# Engineering an antibody Fv against a Roadblock/LAMTOR2 domain protein

Target, a bacterial Roadblock/LAMTOR2 domain-containing protein: MSFEEILQSIVDDCGGGCGAALMGLDGVAIATASPSVGIAADDPLEGDVTNAGIEFGRILVEMTKASDSLGTGPLREAVISLARVTLIFHGVDEELILALALRPDGNLGKARYLIRRNLPGIRAEL

Starting Fv: VH: EVQLVQSGAEVKKPGESLKISCKGSGYKFSSGSIGWVRQMPGKGLEWMGIIYLPIDYIRYSPSFQGQVTISADKSITTAYLQWSSLKASDTAMYYCARRVFLGTTGVLDLWGQGTLVTVSS VL: DIVMTQTPLSSPVTLGQPASISCRSSQSLLNSEGDEALSWLQQRPGQPPRLLIYEASNRASGVPDRFSGSGAGTDFTLKISRVEAEDVGVYYCMQTPKLPYTFGGGTKVEIK

This is the structural model for those sequences.
Amino acid sequence: MSFEEILQSIVDDCGGGCGAALMGLDGVAIATASPSVGIAADDPLEGDVTNAGIEFGRILVEMTKASDSLGTGPLREAVISLARVTLIFHGVDEELILALALRPDGNLGKARYLIRRNLPGIRAEL
Amino acid sequence: EVQLVQSGAEVKKPGESLKISCKGSGYKFSSGSIGWVRQMPGKGLEWMGIIYLPIDYIRYSPSFQGQVTISADKSITTAYLQWSSLKASDTAMYYCARRVFLGTTGVLDLWGQGTLVTVSS
Amino acid sequence: DIVMTQTPLSSPVTLGQPASISCRSSQSLLNSEGDEALSWLQQRPGQPPRLLIYEASNRASGVPDRFSGSGAGTDFTLKISRVEAEDVGVYYCMQTPKLPYTFGGGTKVEIK
Repeated sequence: MSFEEILQSIVDDCGGGCGAALMGLDGVAIATASPSVGIAADDPLEGDVTNAGIEFGRILVEMTKASDSLGTGPLREAVISLARVTLIFHGVDEELILALALRPDGNLGKARYLIRRNLPGIRAEL
Repeated sequence: EVQLVQSGAEVKKPGESLKISCKGSGYKFSSGSIGWVRQMPGKGLEWMGIIYLPIDYIRYSPSFQGQVTISADKSITTAYLQWSSLKASDTAMYYCARRVFLGTTGVLDLWGQGTLVTVSS
Repeated sequence: DIVMTQTPLSSPVTLGQPASISCRSSQSLLNSEGDEALSWLQQRPGQPPRLLIYEASNRASGVPDRFSGSGAGTDFTLKISRVEAEDVGVYYCMQTPKLPYTFGGGTKVEIK
């Protein structure tokens, strides 16, 4: 499967998916997907998680520095629950992250499962 | 058979340009990544950089940033390493290697035979 | 950059006897999944390197079971239980949790 196909399946299957991206913390988007059923009118990201990835990417870098200072290892996953969107960021390799946006009432548990289930397939293409 | 085949040995003078190739066959070349490794005569291995083939995403070792160009042409399953102006200190063996993930760790599981580049005045 | 330090530089060994090679990294090689991102490569004379061990302890396909890897964090070891003539060459450790990837300086295994 292509990166876009994998991201599409995660967005569509997780329950409340608003968008996904495979991207670098420097803001370079590798692949993106939006919901097959169409973008919800109240989605604050308009189906495009890339800008959230850029903005929160700077914060993830600082989290990694903090963990390095503590000796607690690389950042694996960050979940950020905001009033209008839930964001999930998961490490893929040394340079890339997977970003997923959900509605606030979206199924976070299933989303995290689908991300982790698909990481091997994403890495096989890298 | 699964292999990476590199272009032949080169003898050059300082200031000349050079582009060497690494052709993959027997596997899906557009999957995974190709890294380049330098081995100076009688010395160890040095990482030069990597191209993520699906997306043409390139990362250089800081020591080689601006010194070489990594590229690929997926239509002919070939990666390239290129100098715009060679120096005598570029005399070395150059390997390409496929980077894949086995489990969660990156590895160089397939290596080209090497391209000897000799630069002398 | 993660600095990789190998010892010894040279390991002359009598045929059939064991060899042990040490690799130390300047920082932990655990990746974000909690796995040790450390490989061992073998370079026989006149040949390109070849993958021997990945993830600190897993043998690559076709590698004889006399090769074993161990270690965690910053300290890793490659052992050859009974050195054979075909094992002559230079062995390198390599880290991959962080770009740029870096190699140890190499250990030459030779028959004395």

The binding site centred on the target's acidic loop, D93–E95, and its C-terminal residues, R123–L126. The heavy chain also reached target F3, D26, V28 and I30, while the light chain met target R76. Antibody residues are labelled HC or LC and numbered sequentially along each chain; unlabelled residues belong to the target. All structures and effects on binding described here were computed, and none was measured.

## CDR-L1 and the CDR3 loops

Step 1, HC S31→T + LC S32→T, left predicted affinity about the same. HC T31 only grazed E125, much as the serine had. LC T32 kept the backbone hydrogen bond to R76 and added packing against P74 and R76, without evident benefit. The starting Fv remained the parent sequence.

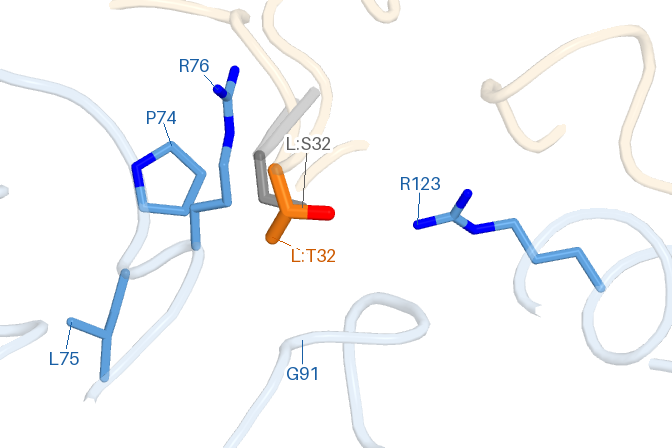
LC S32→T is shown near target P74 and R76, with the old side chain gray, the new one orange and target residues blue. The close-ups each come from a single predicted structure, whose polar contacts are dashed; the description keeps to bonds found in a majority of the models.

In step 2, HC F101→Y + LC L99→R increased predicted affinity. The tyrosine preserved the phenylalanine's packing against D93 and R123 and added hydrogen bonds to D93 and E94. LC L99 had rested against E94 and E95, whereas the arginine formed a salt bridge with E95. Both substitutions offered polar partners to the acidic loop, so either may have contributed. The pair entered the parent sequence.

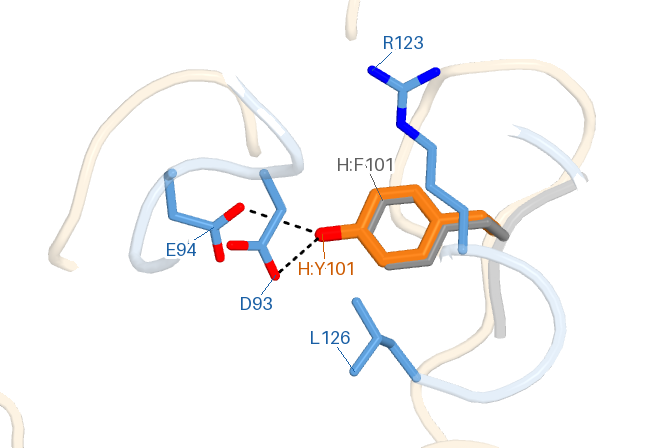
HC F101→Y is shown with target D93, E94, R123 and L126.

Step 3 combined HC Y101→L + LC E33→Q, and predicted affinity decreased sharply. Leucine lacked the ring and hydroxyl that had engaged the acidic loop, and glutamine lacked the charge that had paired LC E33 with R116 and R123. These losses were plausible causes, but the complex could not be modelled reliably enough to check.

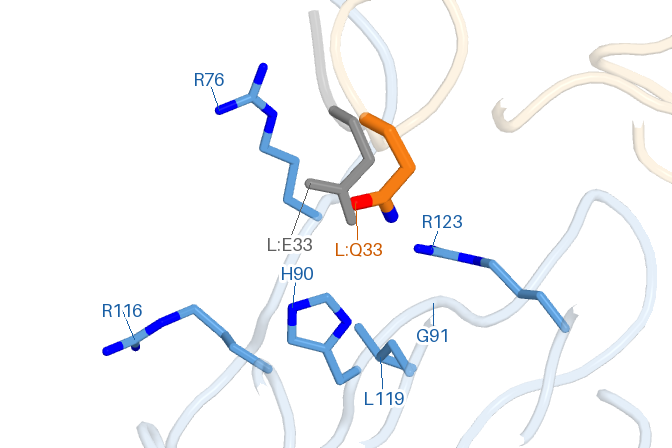
LC E33→Q is shown with target R76, R116 and R123.

With LC S32→D + LC K98→E, step 4 also produced a large decrease in predicted affinity. In the parent sequence, LC S32 lay against R76 and LC K98 formed a salt bridge with D68. No dependable binding geometry emerged for the variant, so repulsion between the new glutamate and D68 remained only a possible explanation. Neither step 3 nor step 4 was carried forward.

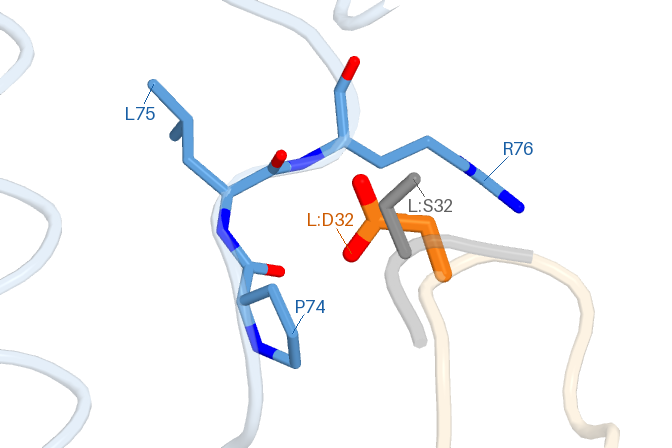
LC S32→D is shown near target P74, L75 and R76, with the variant laid onto the earlier design's pose.

## CDR-H2 and the light-chain loops

Step 5 introduced HC P54→R + LC L30→W and increased predicted affinity. The proline had simply packed against F3. Arginine kept that contact, and its long, charged side chain allowed a salt bridge with E125 and a hydrogen bond to the M1 backbone, although HC S31 and HC G32 lost their hydrogen bonds to E125. LC W30, like the leucine before it, only brushed the target near P74. Both substitutions joined the parent sequence.

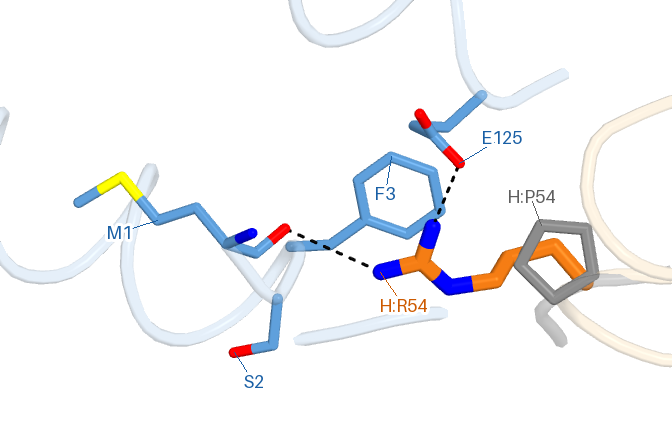
HC P54→R is shown with target M1, F3 and E125.

After LC W30→L + LC R99→M in step 6, predicted affinity was essentially unchanged. Methionine exchanged the E95 salt bridge for packing against E94 and E95, and the restored leucine stayed peripheral. Unless the effects cancelled, neither the tryptophan nor the charge at LC 99 was essential. The parent sequence was retained.

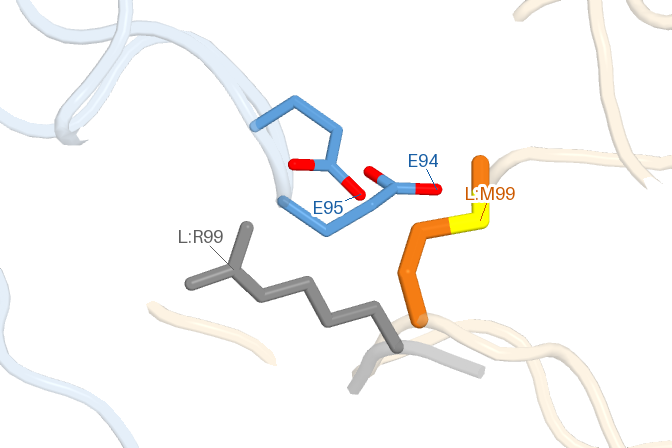
LC R99→M is shown beside target E94 and E95.

In step 7, HC Y57→K + LC E33→V greatly decreased predicted affinity. HC Y57 had hydrogen-bonded to D26 while covering the hydrophobic side chains of V28, I30 and L96. Lysine made a salt bridge with D26 but gave up that packing. LC V33 kept the backbone hydrogen bond to R76 and lost the salt bridge and packing with R123. The new ion pair apparently could not offset these losses, and the variant was dropped.

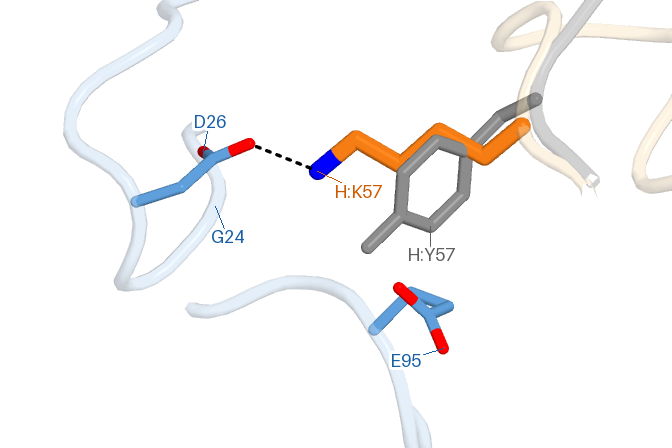
HC Y57→K is shown near target G24, D26 and E95, with the old binder laid onto the new pose.

Step 8, LC K98→R + LC R99→S, brought an increase in predicted affinity. LC R98 maintained the salt bridge with D68, while LC S99 stayed against E95 and replaced a salt bridge with a hydrogen bond. A guanidinium group may have met D68 more favourably, or serine may have fitted more easily, but the contacts did not clearly explain the gain. This variant became the parent sequence.

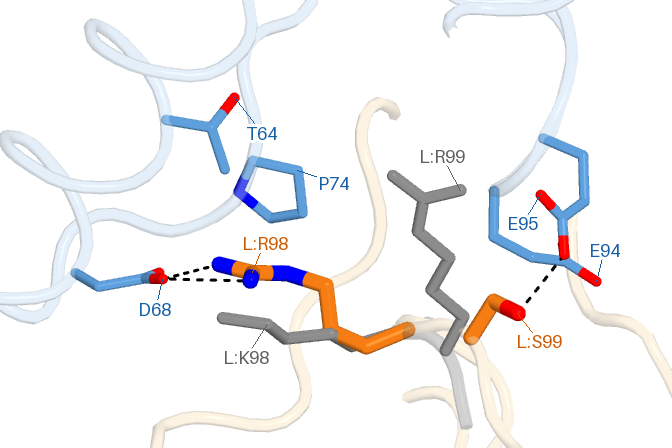
LC K98→R + LC R99→S are shown with target D68, E94 and E95.

## CDR-H2 beside target D26

HC R59→S + LC S32→A, tested in step 9, decreased predicted affinity. HC R59 had formed salt bridges with D26 and E95; the short, neutral serine hydrogen-bonded to E95 but no longer reached D26. LC A32 reproduced the earlier contacts with R76, which made the lost charge the likelier cause. The pair was not kept.

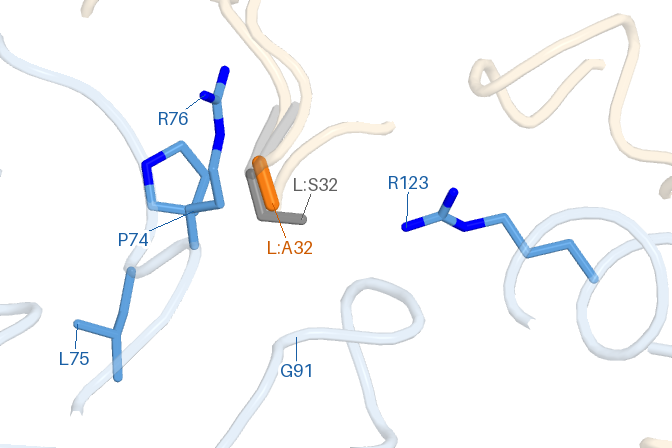
LC S32→A is shown with target P74, L75 and R76.

Step 10 paired HC Y57→I + LC N31→G, and a large decrease in predicted affinity followed. Although hydrophobic, isoleucine made only glancing contact with I30, replacing neither the ring's broad packing nor its hydrogen bond to D26. HC R59 also lost its salt bridge with D26, and HC Y52 lost packing against D93 and L96. LC 31 was marginal to the interface before and after, though glycine could have loosened its loop. The parent sequence stood.

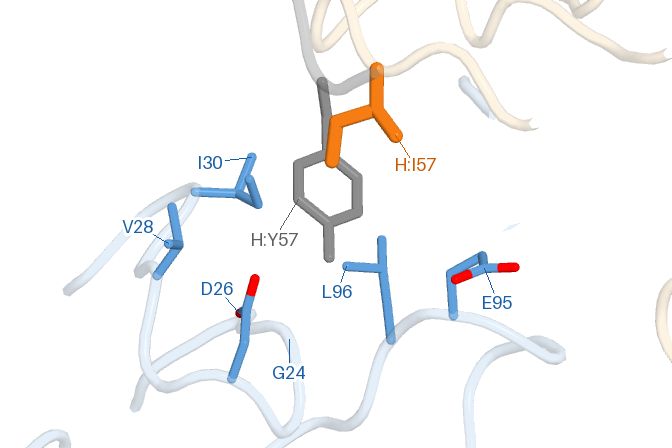
HC Y57→I is shown with target D26, V28, I30 and L96.

For HC R59→K + LC Y101→V in step 11, predicted affinity decreased steeply. Lysine conserved the charge but not the salt bridges with D26 and E95, suggesting that arginine's reach and shape mattered. LC Y101 had packed against E94 and hydrogen-bonded to it, whereas valine made no persistent contact. The separate effects could not be resolved, and both substitutions were discarded.

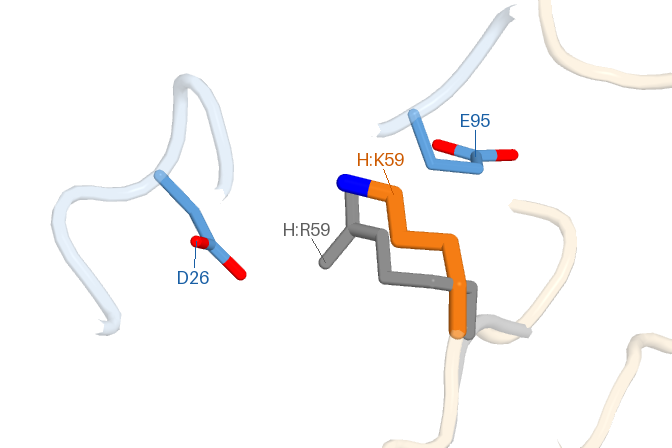
HC R59→K is shown with target D26 and E95.

## The CDR3 loops around target E94

Step 12, HC R99→E + LC Y101→V, strongly decreased predicted affinity. HC R99 had formed a salt bridge with E94 and a hydrogen bond to the L126 backbone. Glutamate presumably put negative charge beside E94, just as valine removed that residue's light-chain hydrogen-bond partner. The variant could not be placed on the target with confidence and was set aside.

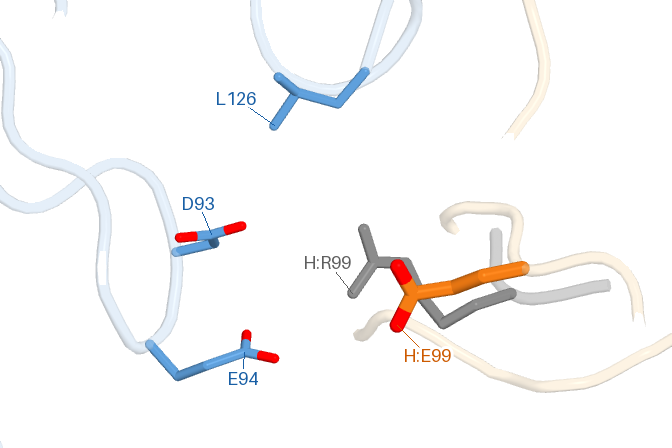
HC R99→E is shown with target D93, E94 and L126.

When step 13 introduced HC Y101→E + LC S32→N, predicted affinity again decreased greatly. HC E101 still lay against R123 but lost the tyrosine's hydrogen bonds to D93 and E94 and its packing against D93 and L126. A carboxylate was probably a poor match for this acidic neighbourhood. LC N32 gained hydrogen bonds to R123 and the G91 backbone, but the parent sequence prevailed.

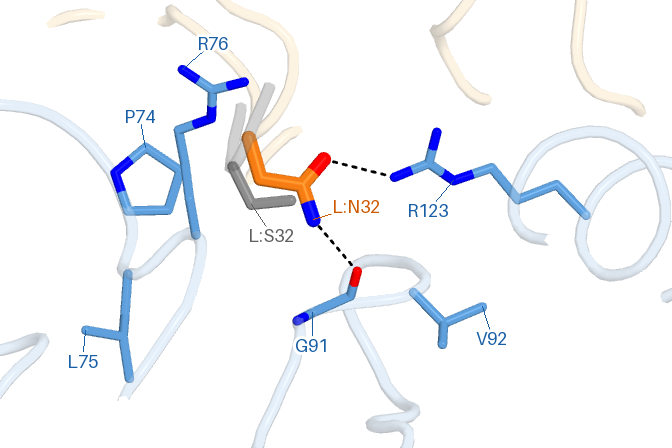
LC S32→N is shown with target R76, G91 and R123.

In step 14, LC G34→V + LC Y101→E caused a large decrease in predicted affinity. LC E101 remained against E94 but lost the hydrogen bond and brought like charge close to E94 and E95. LC V34 lost the glycine's faint contact with R76, and HC Y101 disengaged from D93. Repulsion at the acidic loop was a likely contributor, and the variant was rejected.

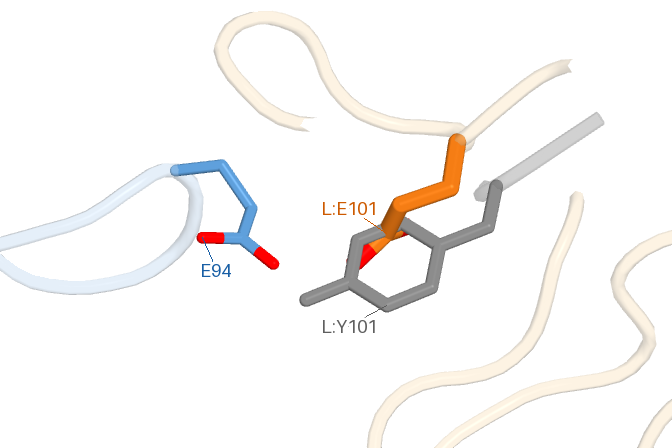
LC Y101→E is shown beside target E94.

## Target D68 and the C terminus

With LC S32→D + LC R98→I in step 15, predicted affinity decreased. Isoleucine packed against P74 in place of the salt bridge with D68. LC D32 gained a salt bridge with R123 but lost its backbone hydrogen bond to R76, and HC Y101 lost its hydrogen bonds to the acidic loop. As in step 4, the result fitted a preference for positive charge at LC 98, although both variants also carried LC D32. The parent sequence was unchanged.

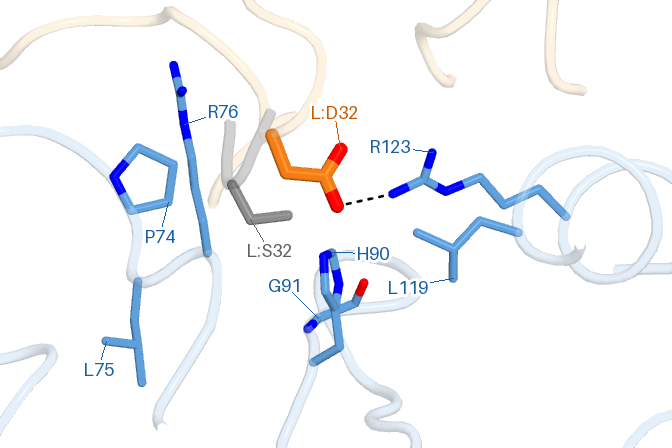
LC S32→D is shown with target P74, R76 and R123.

Step 16 tested HC S33→I + LC R98→K, which decreased predicted affinity sharply. LC K98 kept the salt bridge with D68. HC I33 packed against L126 but could not make the serine's hydrogen bond to its backbone, and HC R99 lost its own bond there. Since lysine had served at LC 98 in earlier parent sequences, crowding at the target's C terminus seemed the likelier main cause. These substitutions were not adopted.

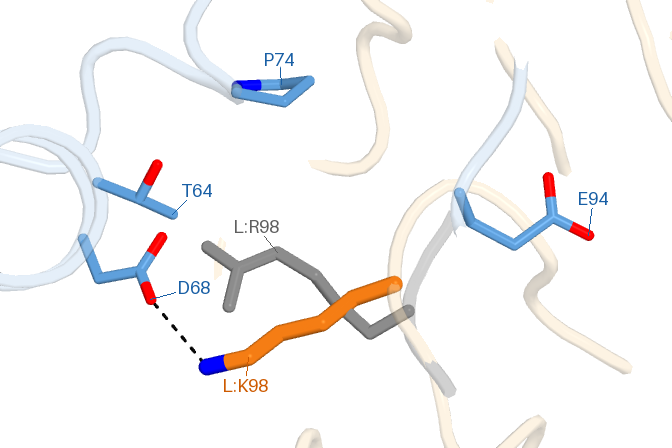
LC R98→K is shown with target T64, D68 and P74.

## The whole interface

The best design was the parent sequence established in step 8: VH: EVQLVQSGAEVKKPGESLKISCKGSGYKFSSGSIGWVRQMPGKGLEWMGIIYLRIDYIRYSPSFQGQVTISADKSITTAYLQWSSLKASDTAMYYCARRVYLGTTGVLDLWGQGTLVTVSS VL: DIVMTQTPLSSPVTLGQPASISCRSSQSLWNSEGDEALSWLQQRPGQPPRLLIYEASNRASGVPDRFSGSGAGTDFTLKISRVEAEDVGVYYCMQTPRSPYTFGGGTKVEIK

It carried HC P54→R + HC F101→Y + LC L30→W + LC K98→R + LC L99→S. Its predicted affinity was far higher than that of the starting Fv, and its interface was modelled with confidence.

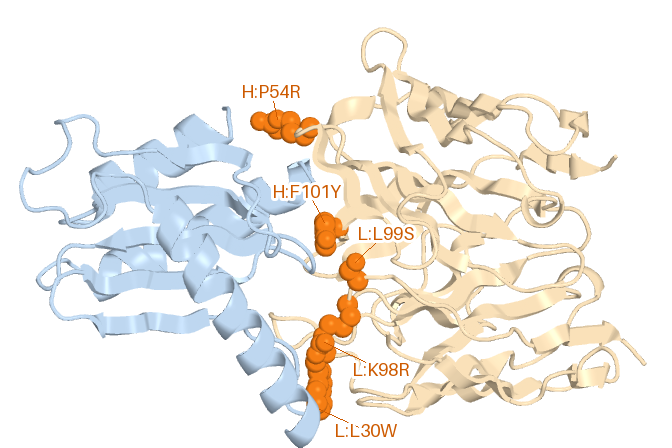
The final complex is shown with the target pale blue, the binder pale orange and side chains that differ from the start as orange spheres.

Because substitutions came in pairs, preferences at single positions remained inferences. The predictions favoured hydrogen-bond donors and positive charge around the target's acidic loop: tyrosines at HC 52, HC 101 and LC 101, and arginines at HC 59 and HC 99. Farther out, they favoured arginine at HC 54 for E125 and at LC 98 for D68, and glutamate at LC 33 for R123. Tyrosine at HC 57 suited the mixed surface of D26, V28, I30 and L96, and a small polar serine at HC 33 suited the L126 backbone. LC 30 and LC 99 appeared more tolerant.

The predictions disfavoured acidic side chains facing D68 or D93–E95, loss of the interface tyrosines, shorter replacements for HC R59, and hydrophobic bulk at HC 33 beside the target's C terminus.